The binder covers a patch of helices, strands and loops on a PAS domain-containing protein from Ferrovibrio, where leucines, prolines and a methionine lie alongside several charged residues. It is a 93-residue minibinder that meets this surface mainly through its second helix. All structures and outcomes here are computed, and none is an experimental measurement.

Target sequence: MLRDFLTYMRAIHPADRLPARSDFDPMAIPHLLSHLVLVQVERGVDSTRFLVRVAGEMVLRAAPVPLMNRYIDTSVNLHKTPDESEARIVSVRRQVADTGVTRHFYGKVNIPFRFNFADMEYAHCPLADDGETVDRVLSAFYYHGAPDS

Starting binder: NEEDDDEEIDVKELKKIAEKIKEENKEKLEKDPEKGKMMQFVLTILGLYEDANYPIKSKLKKVVKFLLKAIEGESEEERKKALKLLDELIKYP

Here is the predicted structure of the unmutated complex.
Amino acid sequence: MLRDFLTYMRAIHPADRLPARSDFDPMAIPHLLSHLVLVQVERGVDSTRFLVRVAGEMVLRAAPVPLMNRYIDTSVNLHKTPDESEARIVSVRRQVADTGVTRHFYGKVNIPFRFNFADMEYAHCPLADDGETVDRVLSAFYYHGAPDS
Amino acid sequence: NEEDDDEEIDVKELKKIAEKIKEENKEKLEKDPEKGKMMQFVLTILGLYEDANYPIKSKLKKVVKFLLKAIEGESEEERKKALKLLDELIKYP
Repeated sequence: MLRDFLTYMRAIHPADRLPARSDFDPMAIPHLLSHLVLVQVERGVDSTRFLVRVAGEMVLRAAPVPLMNRYIDTSVNLHKTPDESEARIVSVRRQVADTGVTRHFYGKVNIPFRFNFADMEYAHCPLADDGETVDRVLSAFYYHGAPDS
Repeated sequence: NEEDDDEEIDVKELKKIAEKIKEENKEKLEKDPEKGKMMQFVLTILGLYEDANYPIKSKLKKVVKFLLKAIEGESEEERKKALKLLDELIKYP
């Protein structure tokens, strides 16, 4: 359950603009740090890409591929055929980047994570240094039913 | 001057120091998951502060330096103290 993360992100959210990266203080939620991922939004002519700047230990242990300093990309084939769960990794962050609206999910995800769990819960929150154009997406991931998550 | 270093080391320099320690102790960290946990906490928190270009508070800077010392050293007593500190730091209030 991501209640603490969402409560904190709501608390730092200004009334009439998006929170800046500098509004986020990681020591306000130290118990969540291992569950965070921060990506930088890079907008090109034909694509929007997401560069992983920071990833917490729980996320790094769960991920089937390296994350740090790499782009999140649907071209990484985790399955023999394209899968909507893989495409959603990018598309949900793109939705956040395009709309400035937090996205929250609880349920099954068809990704070959490195450990077993019942359900995944995550939230993707926009950050914008200028208050309007999303330049980072800050995410938290919980692995429900994992023994040591 | 250790106290002058504490106040003058910015987040970017401290992160470079942490990354050097990680590289120099790569095998030890692979063999010791608990020291690996300390290192990942240090790199995560420094990465977040560097990304914000935010000054790191003196208390947190001291915590980071203590964890790094425990990672580099061979003292089981220091290792246990560092793990206890890390667990208390990340414990939900």

Each round makes one or more swaps in the parent, the best binder design so far.

## Round 1: Y92F

Honestly, the Y92F mutant looks like a wash in the predictions. The loop tyrosine rests against target D4 and H31, while phenylalanine, lacking the hydroxyl, keeps only H31. The D4 contact seems to matter little, and the parent stays.

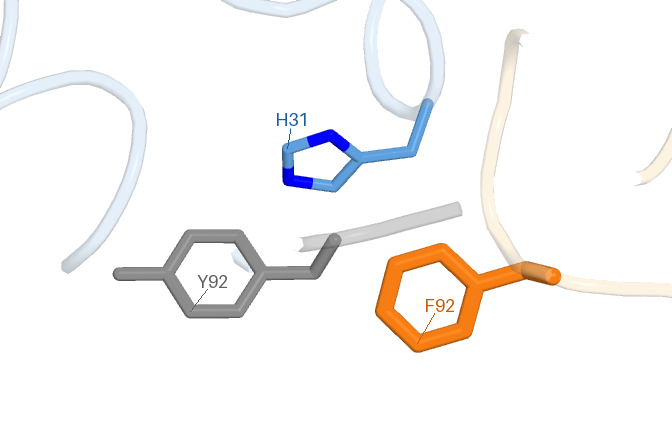
Y92F beside target H31, with the old binder overlaid on the new pose, the old side chain gray, the new one orange and target residues blue. In every panel, a dashed line is a polar contact in that particular model; the description keeps to bonds found in a majority of the models.

## Round 2: F41W+L48F+Y92N

Carrying F41W+L48F+Y92N, the modelled complex appears more stable than the parent's. On helix 2, W41 keeps target L33 and adds M27. Binder F48 retains leucine's contacts and also reaches target L33, L36, L38 and L138, while N92 makes no lasting contact. The larger rings probably cover this hydrophobic surface better, though no single swap can take the credit. All three carry forward.

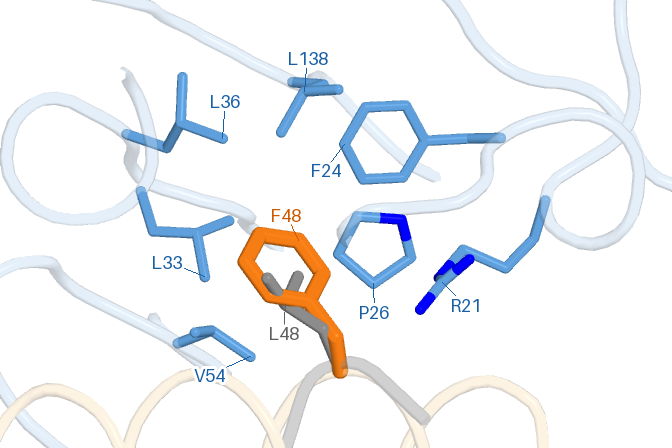
L48F among target R21, F24, P26, L33, L36, V54 and L138.

## Round 3: I45L

The binder is modified through I45L, and its predicted affinity rises. Both isomers sit against target P26, M27 and L33, so leucine's different branching may simply fit better. Elsewhere, binder W41 gains a hydrogen bond to the backbone of target P30, and binder Y54 leaves target S22. The swap is kept.

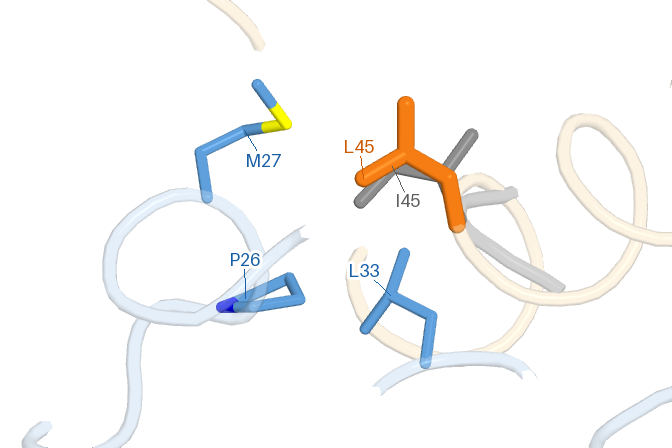
I45L with target P26, M27 and L33.

## Round 4: Q40N+D51E

The Q40N+D51E mutant looks like a computed improvement. On helix 2, the shorter N40 stays against target E57 and adds a hydrogen bond to it. The longer E51 keeps the salt bridges to target R21 and R136 and newly leans on R53 and V54. Either adjustment in reach could be responsible, and both join the parent.

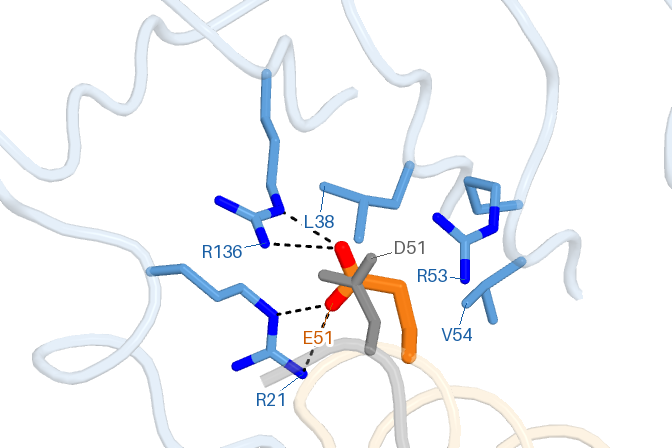
D51E with target R21, L38, R53, V54 and R136.

## Round 5: T44S+E51D+Y54F

With T44S+E51D+Y54F, the modelled complex appears far less stable than the parent's. Binder S44 still touches target L33 and adds a hydrogen bond to the E57 backbone. D51 bridges to target R53 in place of R136 but packs against neither, and the loop's F54 only grazes target S22, where tyrosine rested. Lost packing may outweigh the new bond. The set is dropped.

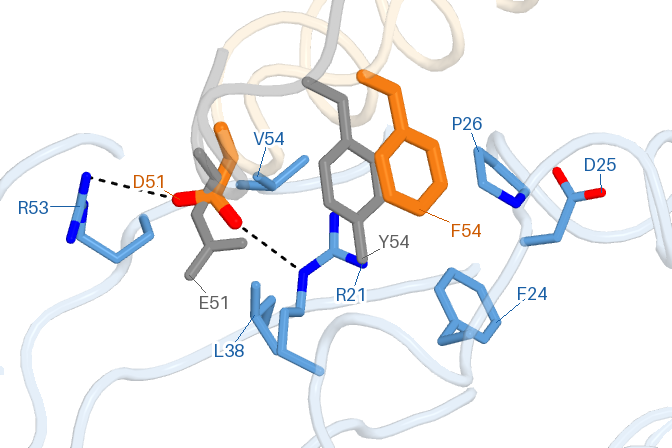
E51D and Y54F with target R21, F24, D25, P26, L38, R53 and V54.

## Round 6: N53K+L86F

N53K+L86F modifies the binder, and its expected affinity rises. Neither the loop position 53 nor position 86 on helix 4 touches the target steadily, before or after, so contacts do not explain the gain. Both swaps carry forward.

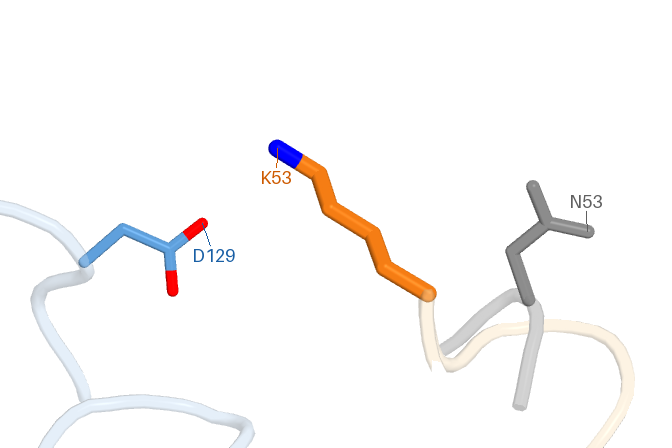
N53K shown with target D129.

## Round 7: K37F+L60F

Honestly, K37F+L60F looks like a step backward in the model. Binder position 37 goes from brushing target E57 to brushing S34, and F60 on helix 3 meets target M27 just as leucine did. New contacts appear elsewhere, including a salt bridge from binder K22 to target E57, leaving the decline unexplained. The parent stands.

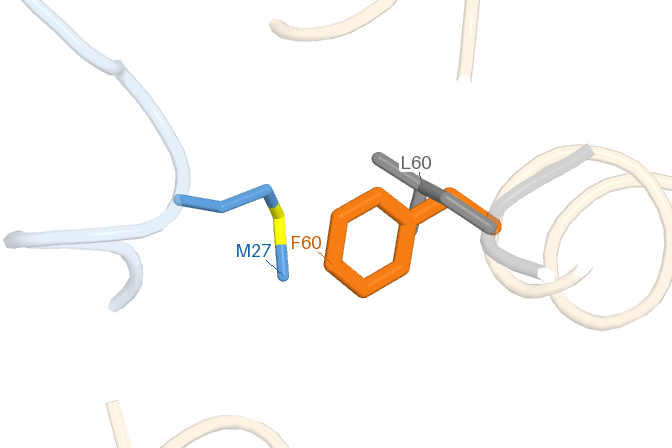
L60F beside target M27.

## Round 8: F48L+E51D+P93A

Carrying F48L+E51D+P93A, the complex is predicted to be less stable. Binder L48 loses target L33, L36 and L138, and D51 keeps its salt bridges but leaves target L38 and R53. The binder's last residue shifts from target A28 and P30 to H31. An underfilled hydrophobic patch is one plausible cause, and none of the swaps is kept.

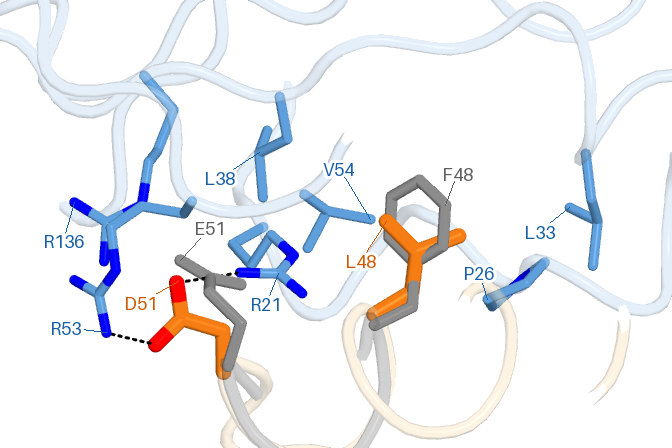
F48L and E51D with target R21, P26, L33, L38, R53, V54 and R136.

## Round 9: W41R+L45I+P93L

The binder takes on W41R+L45I+P93L, and its computed affinity falls sharply. R41 preserves the hydrogen bond to target P30 but gives up M27 and L33, nonpolar neighbours that probably suit an indole better than a charge. I45 loses target P26, and L93 trades target A28 and P30 for M27. Binder Y49 and I90 also lose contacts. The parent is unchanged.

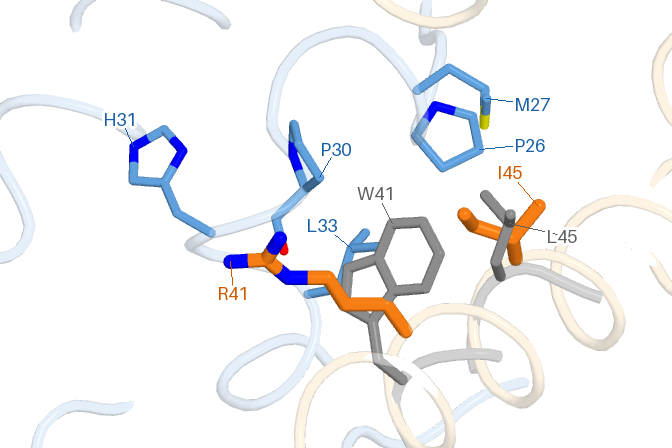
W41R and L45I with target P26, M27, P30, H31 and L33.

## Round 10: F48Y+E51D+A52L

The F48Y+E51D+A52L mutant looks like a large step backward in predicted binding. Y48 loses target L138 and the backbone hydrogen bond to R21, perhaps because its hydroxyl is awkward in a nonpolar site. D51 bridges to target R53 instead of R21, while L52 settles against R21, which alanine only skimmed. The blame cannot be divided, and the set is discarded.

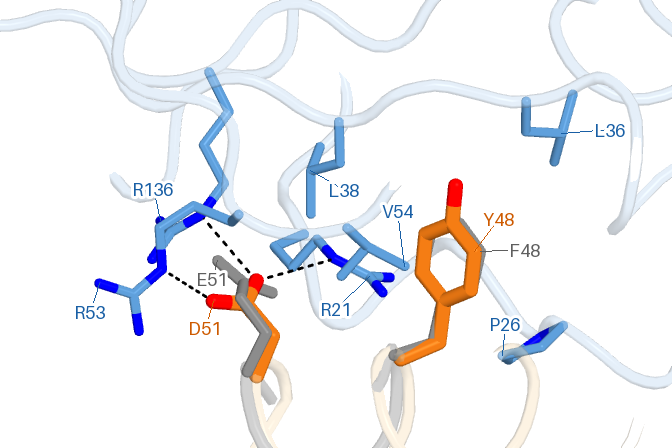
F48Y and E51D with target R21, P26, L36, L38, R53, V54 and R136.

## Round 11: E51D+A52S+K53Y

With E51D+A52S+K53Y, the computed complex appears much less stable. D51 holds its salt bridges but no longer packs against target R53 or R136. S52, like alanine, hardly meets target R21. Binder Y53 gains packing and a hydrogen bond with target D129, apparently too little to compensate. The parent remains.

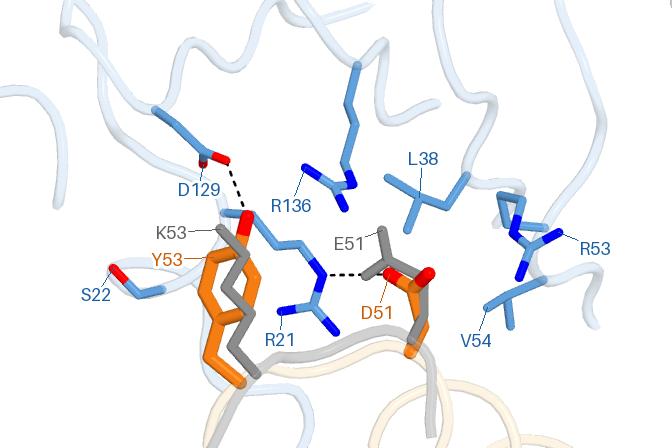
E51D and K53Y with target R21, S22, L38, R53, V54, D129 and R136.

## Round 12: E51D

The binder is modified through E51D alone, and its predicted affinity falls. Aspartate keeps the salt bridges to target R21 and R136 and even adds one to R53, but stops packing against R53. Glutamate's extra methylene may offer a fit worth more than another charge pair. This swap probably contributed to the earlier losses that included it, and E51 stays.

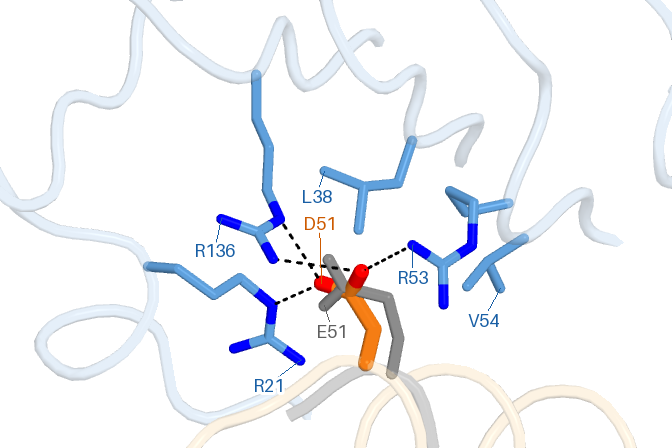
E51D with target R21, L38, R53, V54 and R136.

## Round 13: K35F+A52L+V63T

Honestly, K35F+A52L+V63T looks like an improvement in the model. Binder positions 35 and 63 make no steady target contact in either form, but L52 lies against target R21, F24 and L38, well beyond alanine's reach. Binder E51 gains a backbone hydrogen bond to target R21 and a salt bridge to R53. Meanwhile, L45 loses target P26, and F48 loses target F24 and its bond to R21.

Leucine's added coverage may help, although it is never tested alone and did not rescue round 10. All three swaps carry forward.

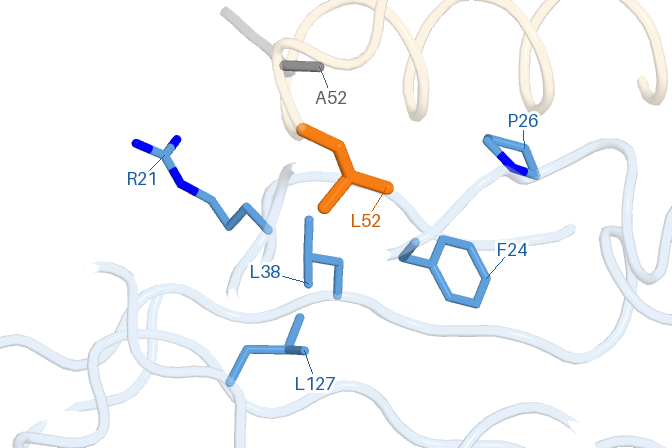
A52L with target R21, F24, P26, L38 and L127.

## Round 14: W41N+L45M

Carrying W41N+L45M, the modelled complex appears less stable than the parent's. The small N41 merely brushes target S34, giving up M27, L33 and the hydrogen bond to P30. M45 keeps target M27 but also loses L33. Thinner hydrophobic cover is the likely cost, and neither swap is adopted.

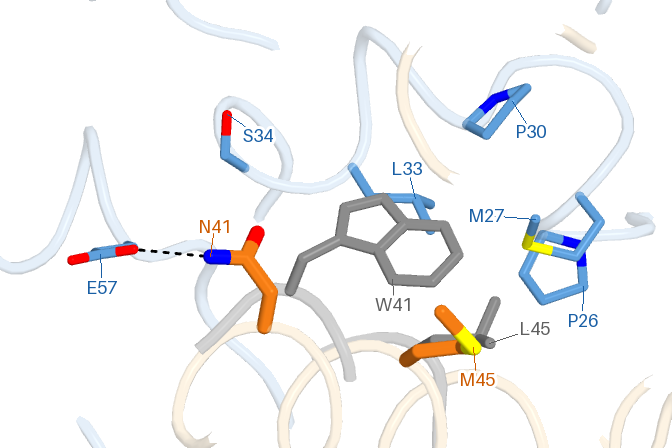
W41N and L45M with target P26, M27, P30, L33, S34 and E57.

## Round 15: K37S+Y49V

The binder receives K37S+Y49V, and its expected affinity falls. Position 37 has no lasting target contact either way. Binder Y49 hydrogen-bonds to target D25 and rests on P26 and M27, all of which the short valine gives up. Neighbouring residues gain some contacts and lose others, seemingly without making up the difference. The parent is retained.

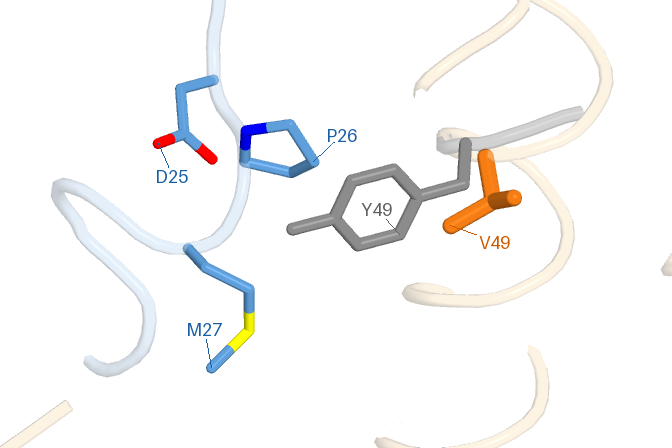
Y49V with target D25, P26 and M27.

## The resulting design

The best design comes from round 13 and carries K35F+Q40N+F41W+I45L+L48F+D51E+A52L+N53K+V63T+L86F+Y92N. It is predicted to bind far better than the starting binder, and its interface is modelled with confidence.

Final binder: NEEDDDEEIDVKELKKIAEKIKEENKEKLEKDPEFGKMMNWVLTLLGFYEELKYPIKSKLKKTVKFLLKAIEGESEEERKKALKLFDELIKNP

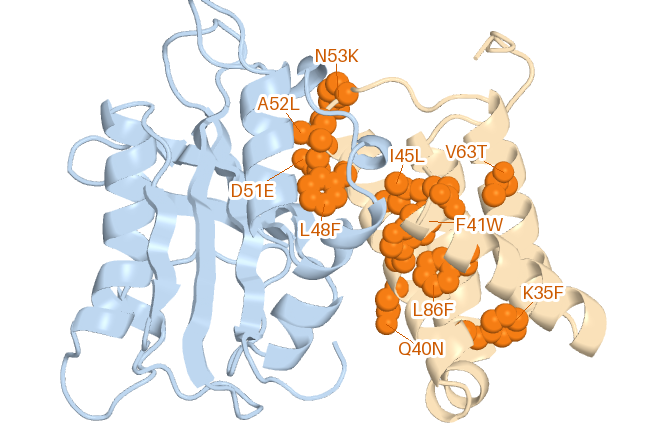
The whole final complex, with the target pale blue, the binder pale orange and side chains that differ from the start as orange spheres.

## What this target wants

The predictions favor a helix 2 rich in large hydrophobic side chains. Binder W41 and L45 cover target M27 and L33, with the tryptophan also bonding to the P30 backbone. Binder F48 sits among target P26, L33, L36, V54 and L138, and L52 extends the cover to target R21, F24 and L38. Around this core, they favor a tyrosine at binder position 49 that reaches target D25, a short amide at 40 beside target E57, and glutamate at 51 facing the target's arginines.

They disfavor aspartate at 51, and designs with charged or small polar residues at 41, leucine or tyrosine at 48, or valine at 49. The preferences for L45 over isoleucine and E51 over aspartate rest on single swaps, while the others are inferred from combinations. In general, the predictions advise against giving up close packing for an extra hydrogen bond or salt bridge.